Redesigning a minibinder against a CBS domain-containing protein

The starting design was a 66-residue helical minibinder, and its target was a CBS domain-containing protein from Gammaproteobacteria, possibly just one domain of it. The structures and outcomes here were all computed, and none was measured.

Target sequence: MKSVKVSDYMARQLVTLRADTSVVEALGLLLDKRISGAPVVDDDGTLIGMLSEVDLMQVFIQDSYYDENAGIVGDYMHAPVETVTPDMDIYSLAEQFRKARRRRYPVVKNGKLVGQISRRDVLRAARDLMSKRSG

Starting binder sequence: PPSPAEIRRRLRQWRRRRRERAQERAEGRLAIVREAIDLLEAWEDFEGAFTPEEVAELWRVVIDFL

The predicted pose of the binder on its target:
């Protein structure tokens, strides 16, 4: 039986942030790219956090937005980040999604961000398997 | 008592029915999985539409298929 891996379905072209990026700039990027969040990486490509649109809602609710010192990504990002590996099979990933109730995971190899995978990607993998097994 | 030819016909019919029933069960299982995937995809757009228990039930169907 052919094993389906995270690397078979992960997104490889990622929008990333740096911890020292201003939250105003980060919000602009998320809005322009129409994405709900992005991984935060350092100069070496090491994953150091995750920032979501929900995390940035604090900026709008708190009067910090109109303050020139509204803060940086590092002030609002989540760390440490729960991750998956490219070699993980899709079955194990589906179990991890079920238990953790997350929409997506960064994919990390040797500390480096290499992709991102979502619940929708698992569903796409399941559809593809259905096609192969009915054929 | 039935003839040998009649017995052979009954065996052939039984084998055919058994294959058909197995195929119908397999097709039914795939339909259930497909429906679960469709519901989960809809849920991704409207996460409040299902309870956590209902989502877990659908995911279990998908996981068992994988």
């Amino acid at each position: 039986m052919k094993s389906v891996k995270v690397s078979d379905y992960m997104a490889r072209q990622l929008v990333t942030l740096r911890a020292d990026t201003s939250v105003v700039e980060a919000l602009g990027l998320l809005l322009d790219k129409r994405i709900s969040g992005a991984p935060v990486v350092d100069d070496d490509g090491t994953l150091i956090g995750m920032l979501s649109e929900v995390d940035l809602m604090q900026v709008f609710i708190q009067d910090s937005y109109y303050d020139e010192n509204a803060g940086i990504v590092g002030d609002y990002m989540h760390a440490p980040v729960e991750t998956v590996t490219p070699d993980m099979d899709i079955y194990s990933l589906a179990e991890q999604f079920r238990k953790a109730r997350r929409r997506r995971y960064p994919v990390v190899k040797n500390g480096k961000l290499v992709g991102q995978i979502s619940r929708r990607d698992v569903l796409r993998a399941a559809r593809d398997l259905m096609s192969k097994r009915s054929g | 008592p039935p003839s040998p030819a009649e017995i052979r016909r009954r065996l052939r019919q039984w084998r055919r029915r058994r294959r058909e029933r197995a195929q119908e069960r397999a097709e039914g299982r795939l339909a259930i999985v497909r429906e679960a995937i469709d519901l989960l995809e809809a849920w991704e757009d409207f996460e409040g539409a299902f309870t956590p228990e209902e989502v877990a039930e659908l995911w279990r169907v998908v996981i068992d298929f994988l």

The binder sat on the target through its second and third helices. Along helix 2, Leu30, Val33, Arg34, Ile37 and Leu40 covered a stretch of target helix that included Leu123, Ala126 and Met130. The binder's Asp38, Glu41, Glu44, Asp45 and Glu47 formed salt bridges with a group of target arginines: Arg103, Arg119, Arg120 and Arg127. From helix 3 and the tail, Trp59, Ile63, Phe65 and Leu66 lay against a surface that included the target's Tyr91, Ala94, Val122 and Leu129. Each step was made on the working design, meaning the best one up to that point, and compared with it.

Step 1. F65L: predicted binding deteriorated. Near the end of binder helix 3, Phe65 had rested against the target's Ala126, Leu129, Met130 and Arg133, with a backbone hydrogen bond to Arg133. With leucine there, the binder could not be placed reliably, so the new contacts are unknown. Leucine is hydrophobic too, but smaller and not flat, which suggests that this patch needs the breadth of a ring. Phe65 stayed.

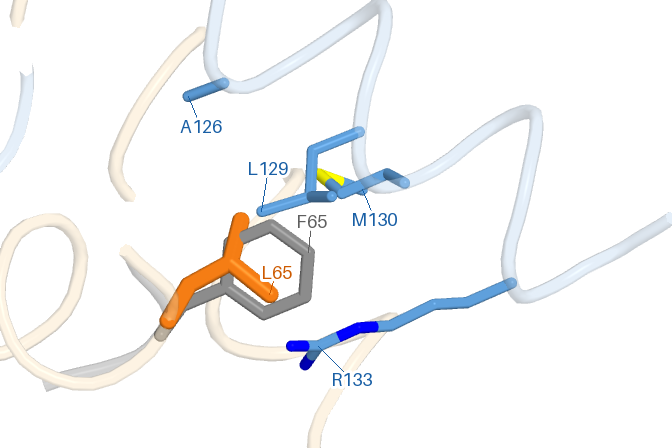
F65L is shown with target Ala126, Leu129, Met130 and Arg133, with the old side chain in gray, the new one in orange and target residues in blue. Dashes in these pictures mark polar contacts in a single prediction; a bond that most other predictions lack is treated as absent in the text.

Step 2. Under L30A, modelled binding was preserved. Leu30, in binder helix 2, had leaned on the target's Met130, which the short alanine only grazed. Binder Val33, Arg34 and Phe65 also met that methionine, so the leucine's share was probably dispensable. With nothing gained, the change was not kept.

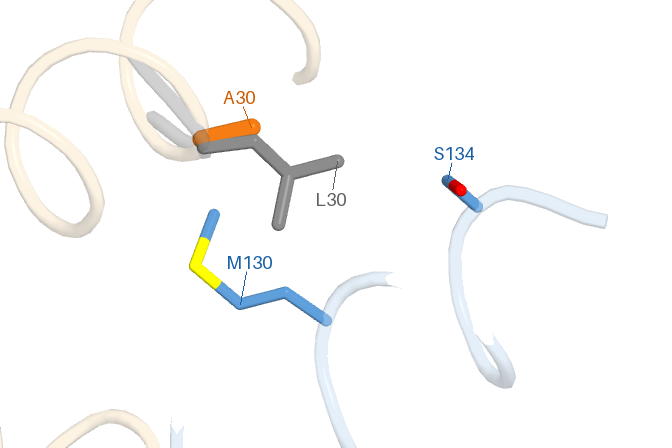
L30A is shown beside target Met130 and Ser134.

Step 3. With E44S, predicted binding suffered. Glu44, in binder helix 2, had lain along the target's Arg119 and Arg120 and formed a salt bridge with Arg119. Serine, short and uncharged, just brushed Arg120. The binder's Trp59 also shifted, leaving target Ala94 for Phe97 and Arg98. The likeliest cost was the loss of an acid long enough to reach in among the arginines, and the working design kept Glu44.

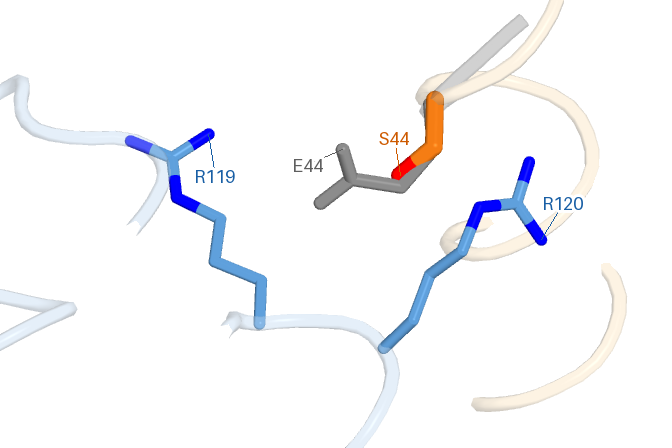
E44S is shown with target Arg119 and Arg120.

Step 4. For the E24P variant, the expected strength of binding grew. Position 24 lay in the binder loop ahead of helix 2, and neither residue made lasting contact with the target, so the contacts do not explain the gain. Proline restricts the backbone and may have steadied the loop, though that is only an inference. This variant became the working design.

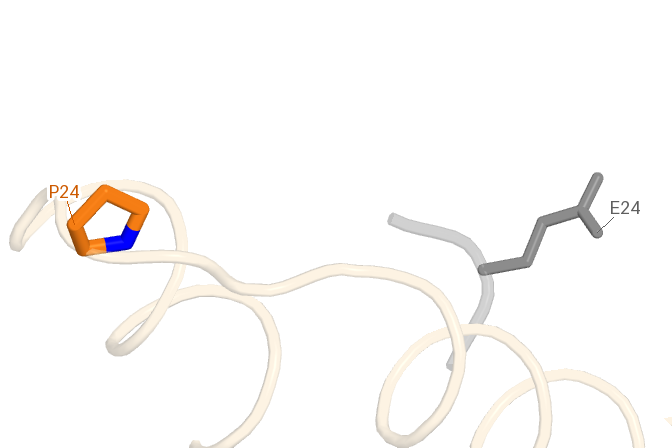
E24P is shown with the old binder overlaid on the new pose and no target residue near enough to draw.

Step 5. P52D: computed binding held steady. In the working design, Pro52 of binder helix 3 had no consistent hold on the target, whereas aspartate formed a salt bridge with the target's Arg101. An ion pair at the rim of an interface can be worth little, because both partners give up favorable contact with water to make it. That may have applied here, and Pro52 remained.

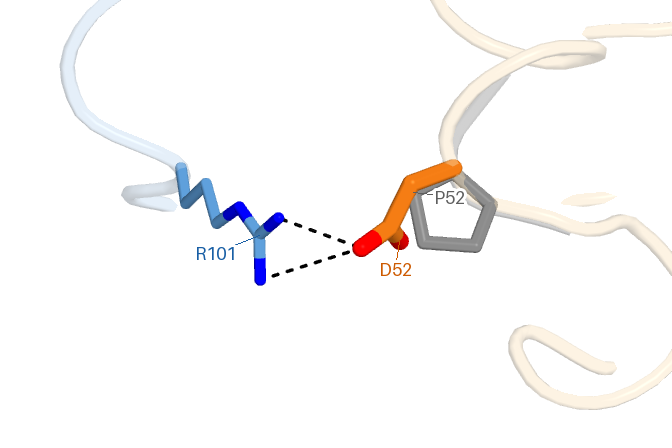
P52D is shown next to target Arg101.

Step 6. Predicted binding under R34K was about the same. Arg34, in binder helix 2, had rested on the target's Met130. Lysine did likewise, while placing its positive charge near the target's Arg127. Both side chains have a long hydrocarbon stem, which was plausibly all the methionine contact required. The change was not carried forward.

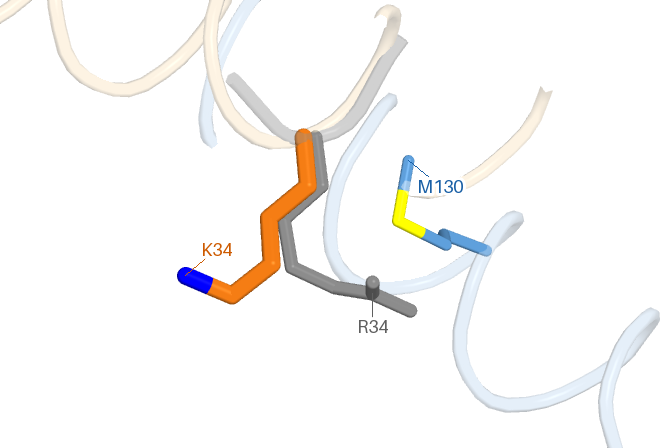
R34K is shown against target Met130.

Step 7. When it came to E47W, modelled binding suffered. From the loop between binder helices 2 and 3, Glu47 had formed salt bridges with the target's Arg103 and Arg119. Tryptophan lay against Arg103 but had no charge to offer, and the binder's Glu44 lost its own bridge to Arg119 as well. An aromatic ring can stack on arginine, but here it seemed a poor substitute for the network of charges. Glu47 was retained.

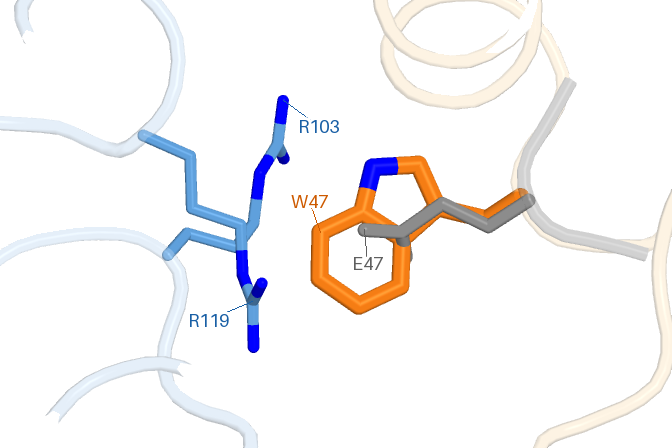
E47W is shown with target Arg103 and Arg119.

Step 8. For A22P/L30D/A56D, the predicted strength of binding rose. Binder position 22, in the loop before helix 2, stayed clear of the target both before and after. Asp30 kept the contact with target Met130 that leucine had made. In helix 3, Ala56 had made no regular contact, but Asp56 lay against the target's Arg98 and formed a salt bridge with it, and the binder's Arg60 settled against Arg98 too.

The new ion pair is a tempting explanation, but a stiffer loop or extra negative charge near a basic target could also have helped. The changes were never separated, so none can take the credit. All three entered the working design.

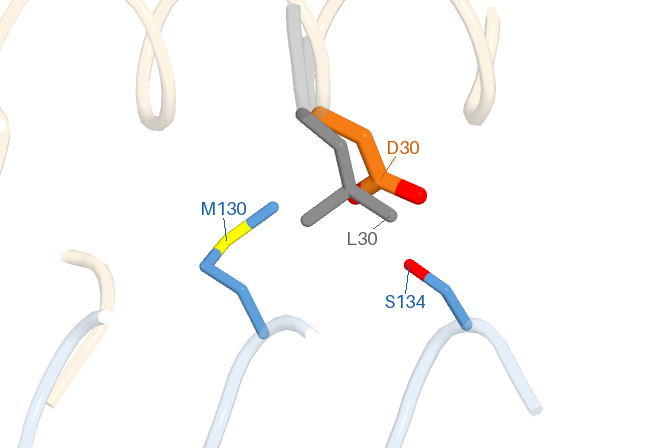
L30D is shown beside target Met130 and Ser134.

Step 9. Q13A/P52D/F65Y: expected binding stayed level. Position 13, in binder helix 1, was away from the interface. Pro52 by now touched the target's Arg101, and aspartate turned that contact into a salt bridge. Tyr65 lost target Ala126 but kept Leu129, Met130 and Arg133, including the backbone hydrogen bond. Set beside the leucine result, this supports a need for an aromatic ring at 65, although the accompanying changes could have masked a small effect. None was adopted.

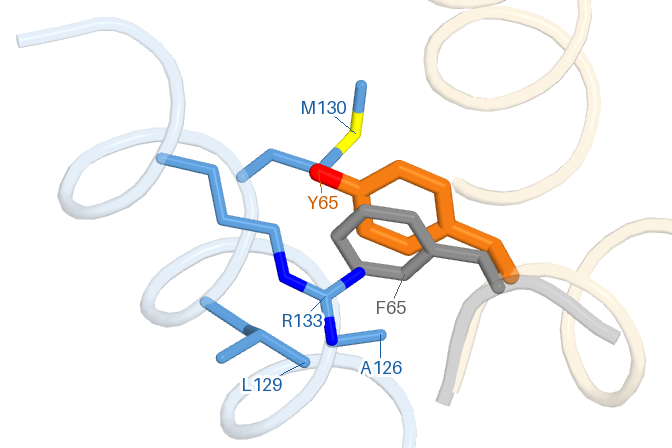
F65Y is shown with target Ala126, Leu129, Met130 and Arg133.

Step 10. Computed binding under P4A/P52D/D64N was preserved. Binder positions 4, in helix 1, and 64, in helix 3, did not engage the target with either the old or the new residues. Asp52 again paired with the target's Arg101, with no net benefit to the variant. The working design was left as it was.

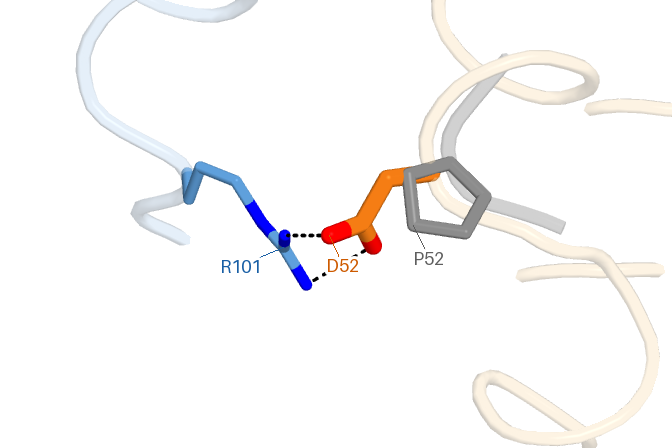
P52D is shown alongside target Arg101.

Step 11. With P2E/I7T/D38S, predicted binding was essentially unaffected. Positions 2 and 7, near the binder's N-terminus, stayed off the target. In helix 2, Asp38 had formed a salt bridge with the target's Arg127, which serine scarcely reached. Binder Glu41 also paired with that arginine and may have been enough by itself. These changes were set aside.

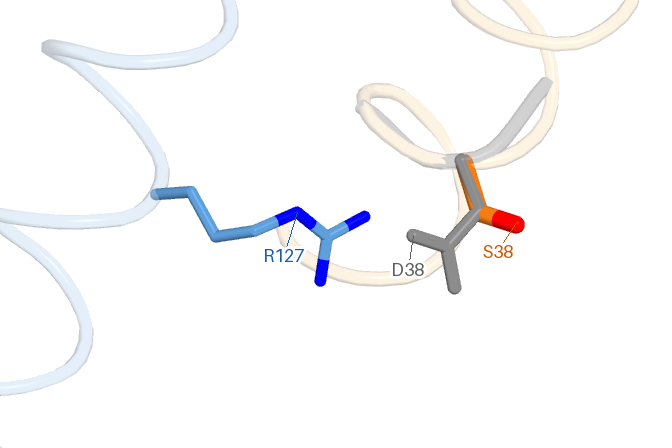
D38S is shown near target Arg127.

Step 12. For R34K/P52L/R60Y, the modelled strength of binding shrank. Binder Lys34 kept the contact with target Met130 and sat near the like charge of Arg127. Leu52 reached beyond the target's Arg101 to Arg103 and Arg119. Tyr60 stayed against target Arg98, replacing a close approach of positive charges with a hydrogen bond.

Some of that sounds favorable, but the rest of the interface rearranged. The binder's Glu44 switched its salt bridge from Arg119 to Arg103, Trp43 left Arg119, and Asp30 left Met130, while Glu41 gained a backbone-mediated hydrogen bond with Arg120. Since R34K alone had been neutral earlier, suspicion falls on the other two changes, with Leu52 perhaps crowding the arginines, but neither was tested singly. The variant was dropped.

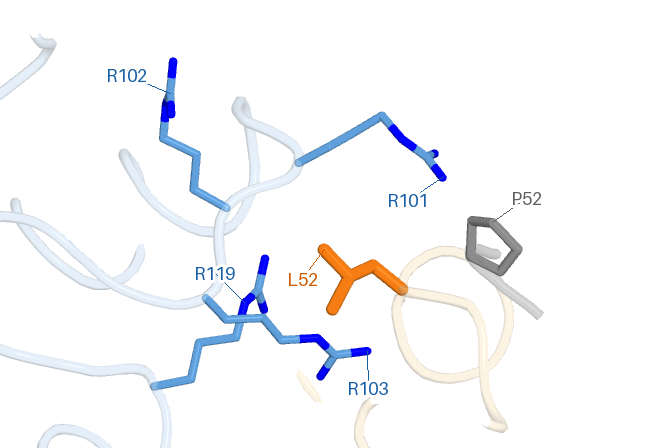
P52L is shown with target Arg101, Arg102, Arg103 and Arg119, the old binder overlaid on the new pose.

Step 13. P52D, alone on the updated working design: predicted binding held steady. The binder's aspartate once more exchanged proline's simple contact with target Arg101 for a salt bridge. This agreed with step 5 and suggested that the pairing formed readily but added little. Pro52 stayed.

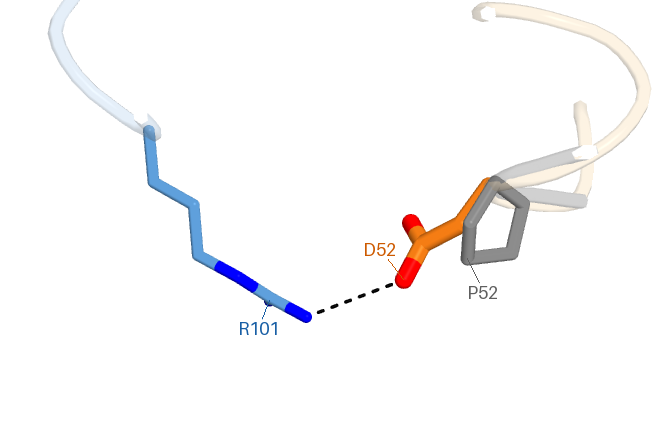
P52D is shown with target Arg101.

Step 14. Under E27A, expected binding was maintained. Neither glutamate nor alanine at this position, early in binder helix 2, had a persistent target contact. The binder's Ile37 picked up a contact with target Met130, but the adjustment brought no evident advantage, and Glu27 was kept.

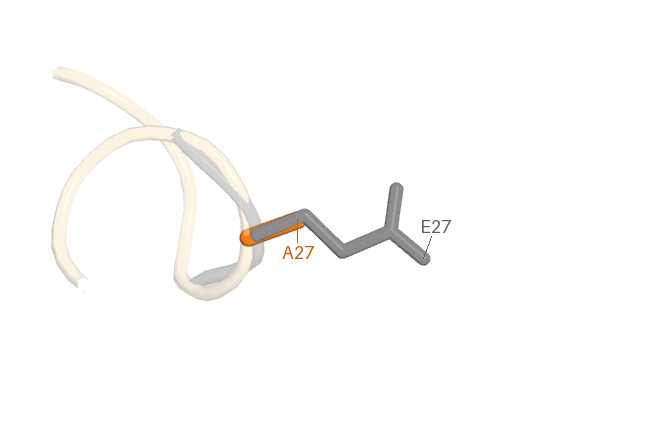
E27A is shown with no target residue close enough to draw.

Step 15. As for P2E, computed binding was unaffected. Both residues sat at the binder's N-terminal tip without engaging the target. An added negative charge so far from the binding face apparently did nothing useful, despite the target's many arginines. The change was not taken up.

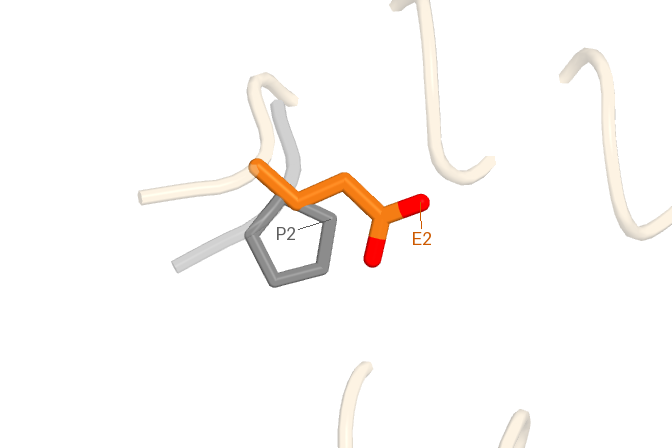
P2E is shown with no target residue within drawing range.

Step 16. For the D38S variant, the predicted strength of binding persisted. The binder again gave up the salt bridge from Asp38 to target Arg127 for a glancing contact, and its Arg60 also came away from target Arg98. With the change isolated, the result pointed more clearly to that bridge being expendable. There was no gain, so Asp38 remained.

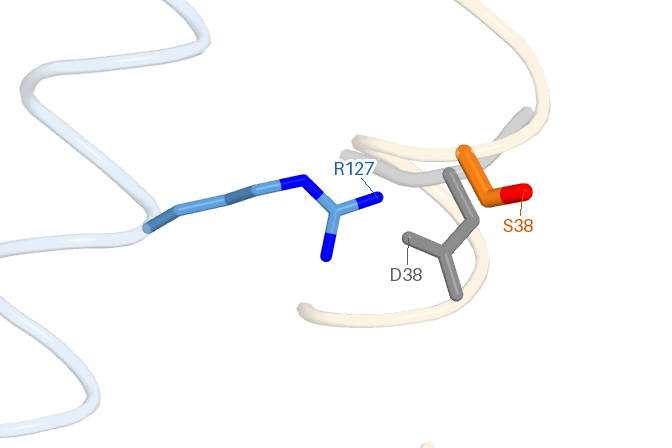
D38S is shown beside target Arg127.

The best design overall was the one from step 8, carrying A22P/E24P/L30D/A56D. It was predicted to bind far better than the starting design, and its interface was modelled with confidence.

Final binder sequence: PPSPAEIRRRLRQWRRRRRERPQPRAEGRDAIVREAIDLLEAWEDFEGAFTPEEVDELWRVVIDFL

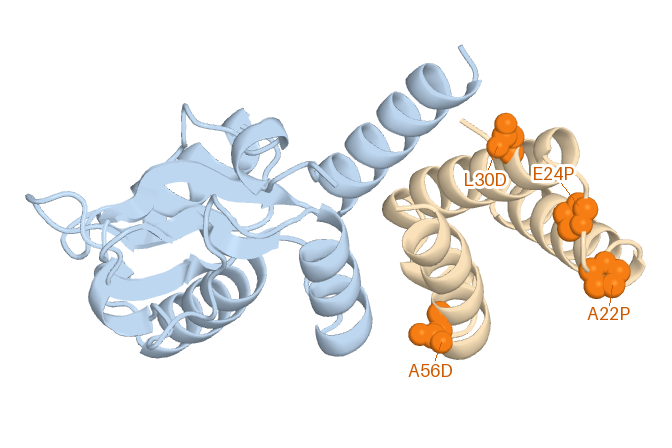
The whole final complex is shown with the target in pale blue, the binder in pale orange and the side chains that differ from the start as orange spheres.

For this target, the predictions favor a binder that covers a hydrophobic surface and presents acids to the arginines beside it. The binder's Val33, Ile37, Leu40, Trp59, Ile63 and Leu66 supplied much of that cover, over target Tyr91, Ala94, Val122, Leu123, Ala126 and Met130, although none of them was varied. Binder position 65 appears to need an aromatic ring against Leu129, Met130 and Arg133, with phenylalanine or probably tyrosine serving.

Among the binder's acids, the strongest case is for glutamates at 44 and 47, facing the target's Arg119 and Arg103. The link from Glu44 to Arg119 was missing in the weaker predictions of steps 3, 7 and 12. The predictions also favor proline at loop position 24 and, as a group, Pro22, Asp30 and an Asp56 facing target Arg98. Binder positions 30, 34 and 38 tolerated the replacements tried singly, and an acid at 52 added no clear benefit.

The choices to avoid, going by the predictions, are leucine at 65, a short neutral residue at 44, a bulky uncharged one at 47, and the combination of Lys34, Leu52 and Tyr60.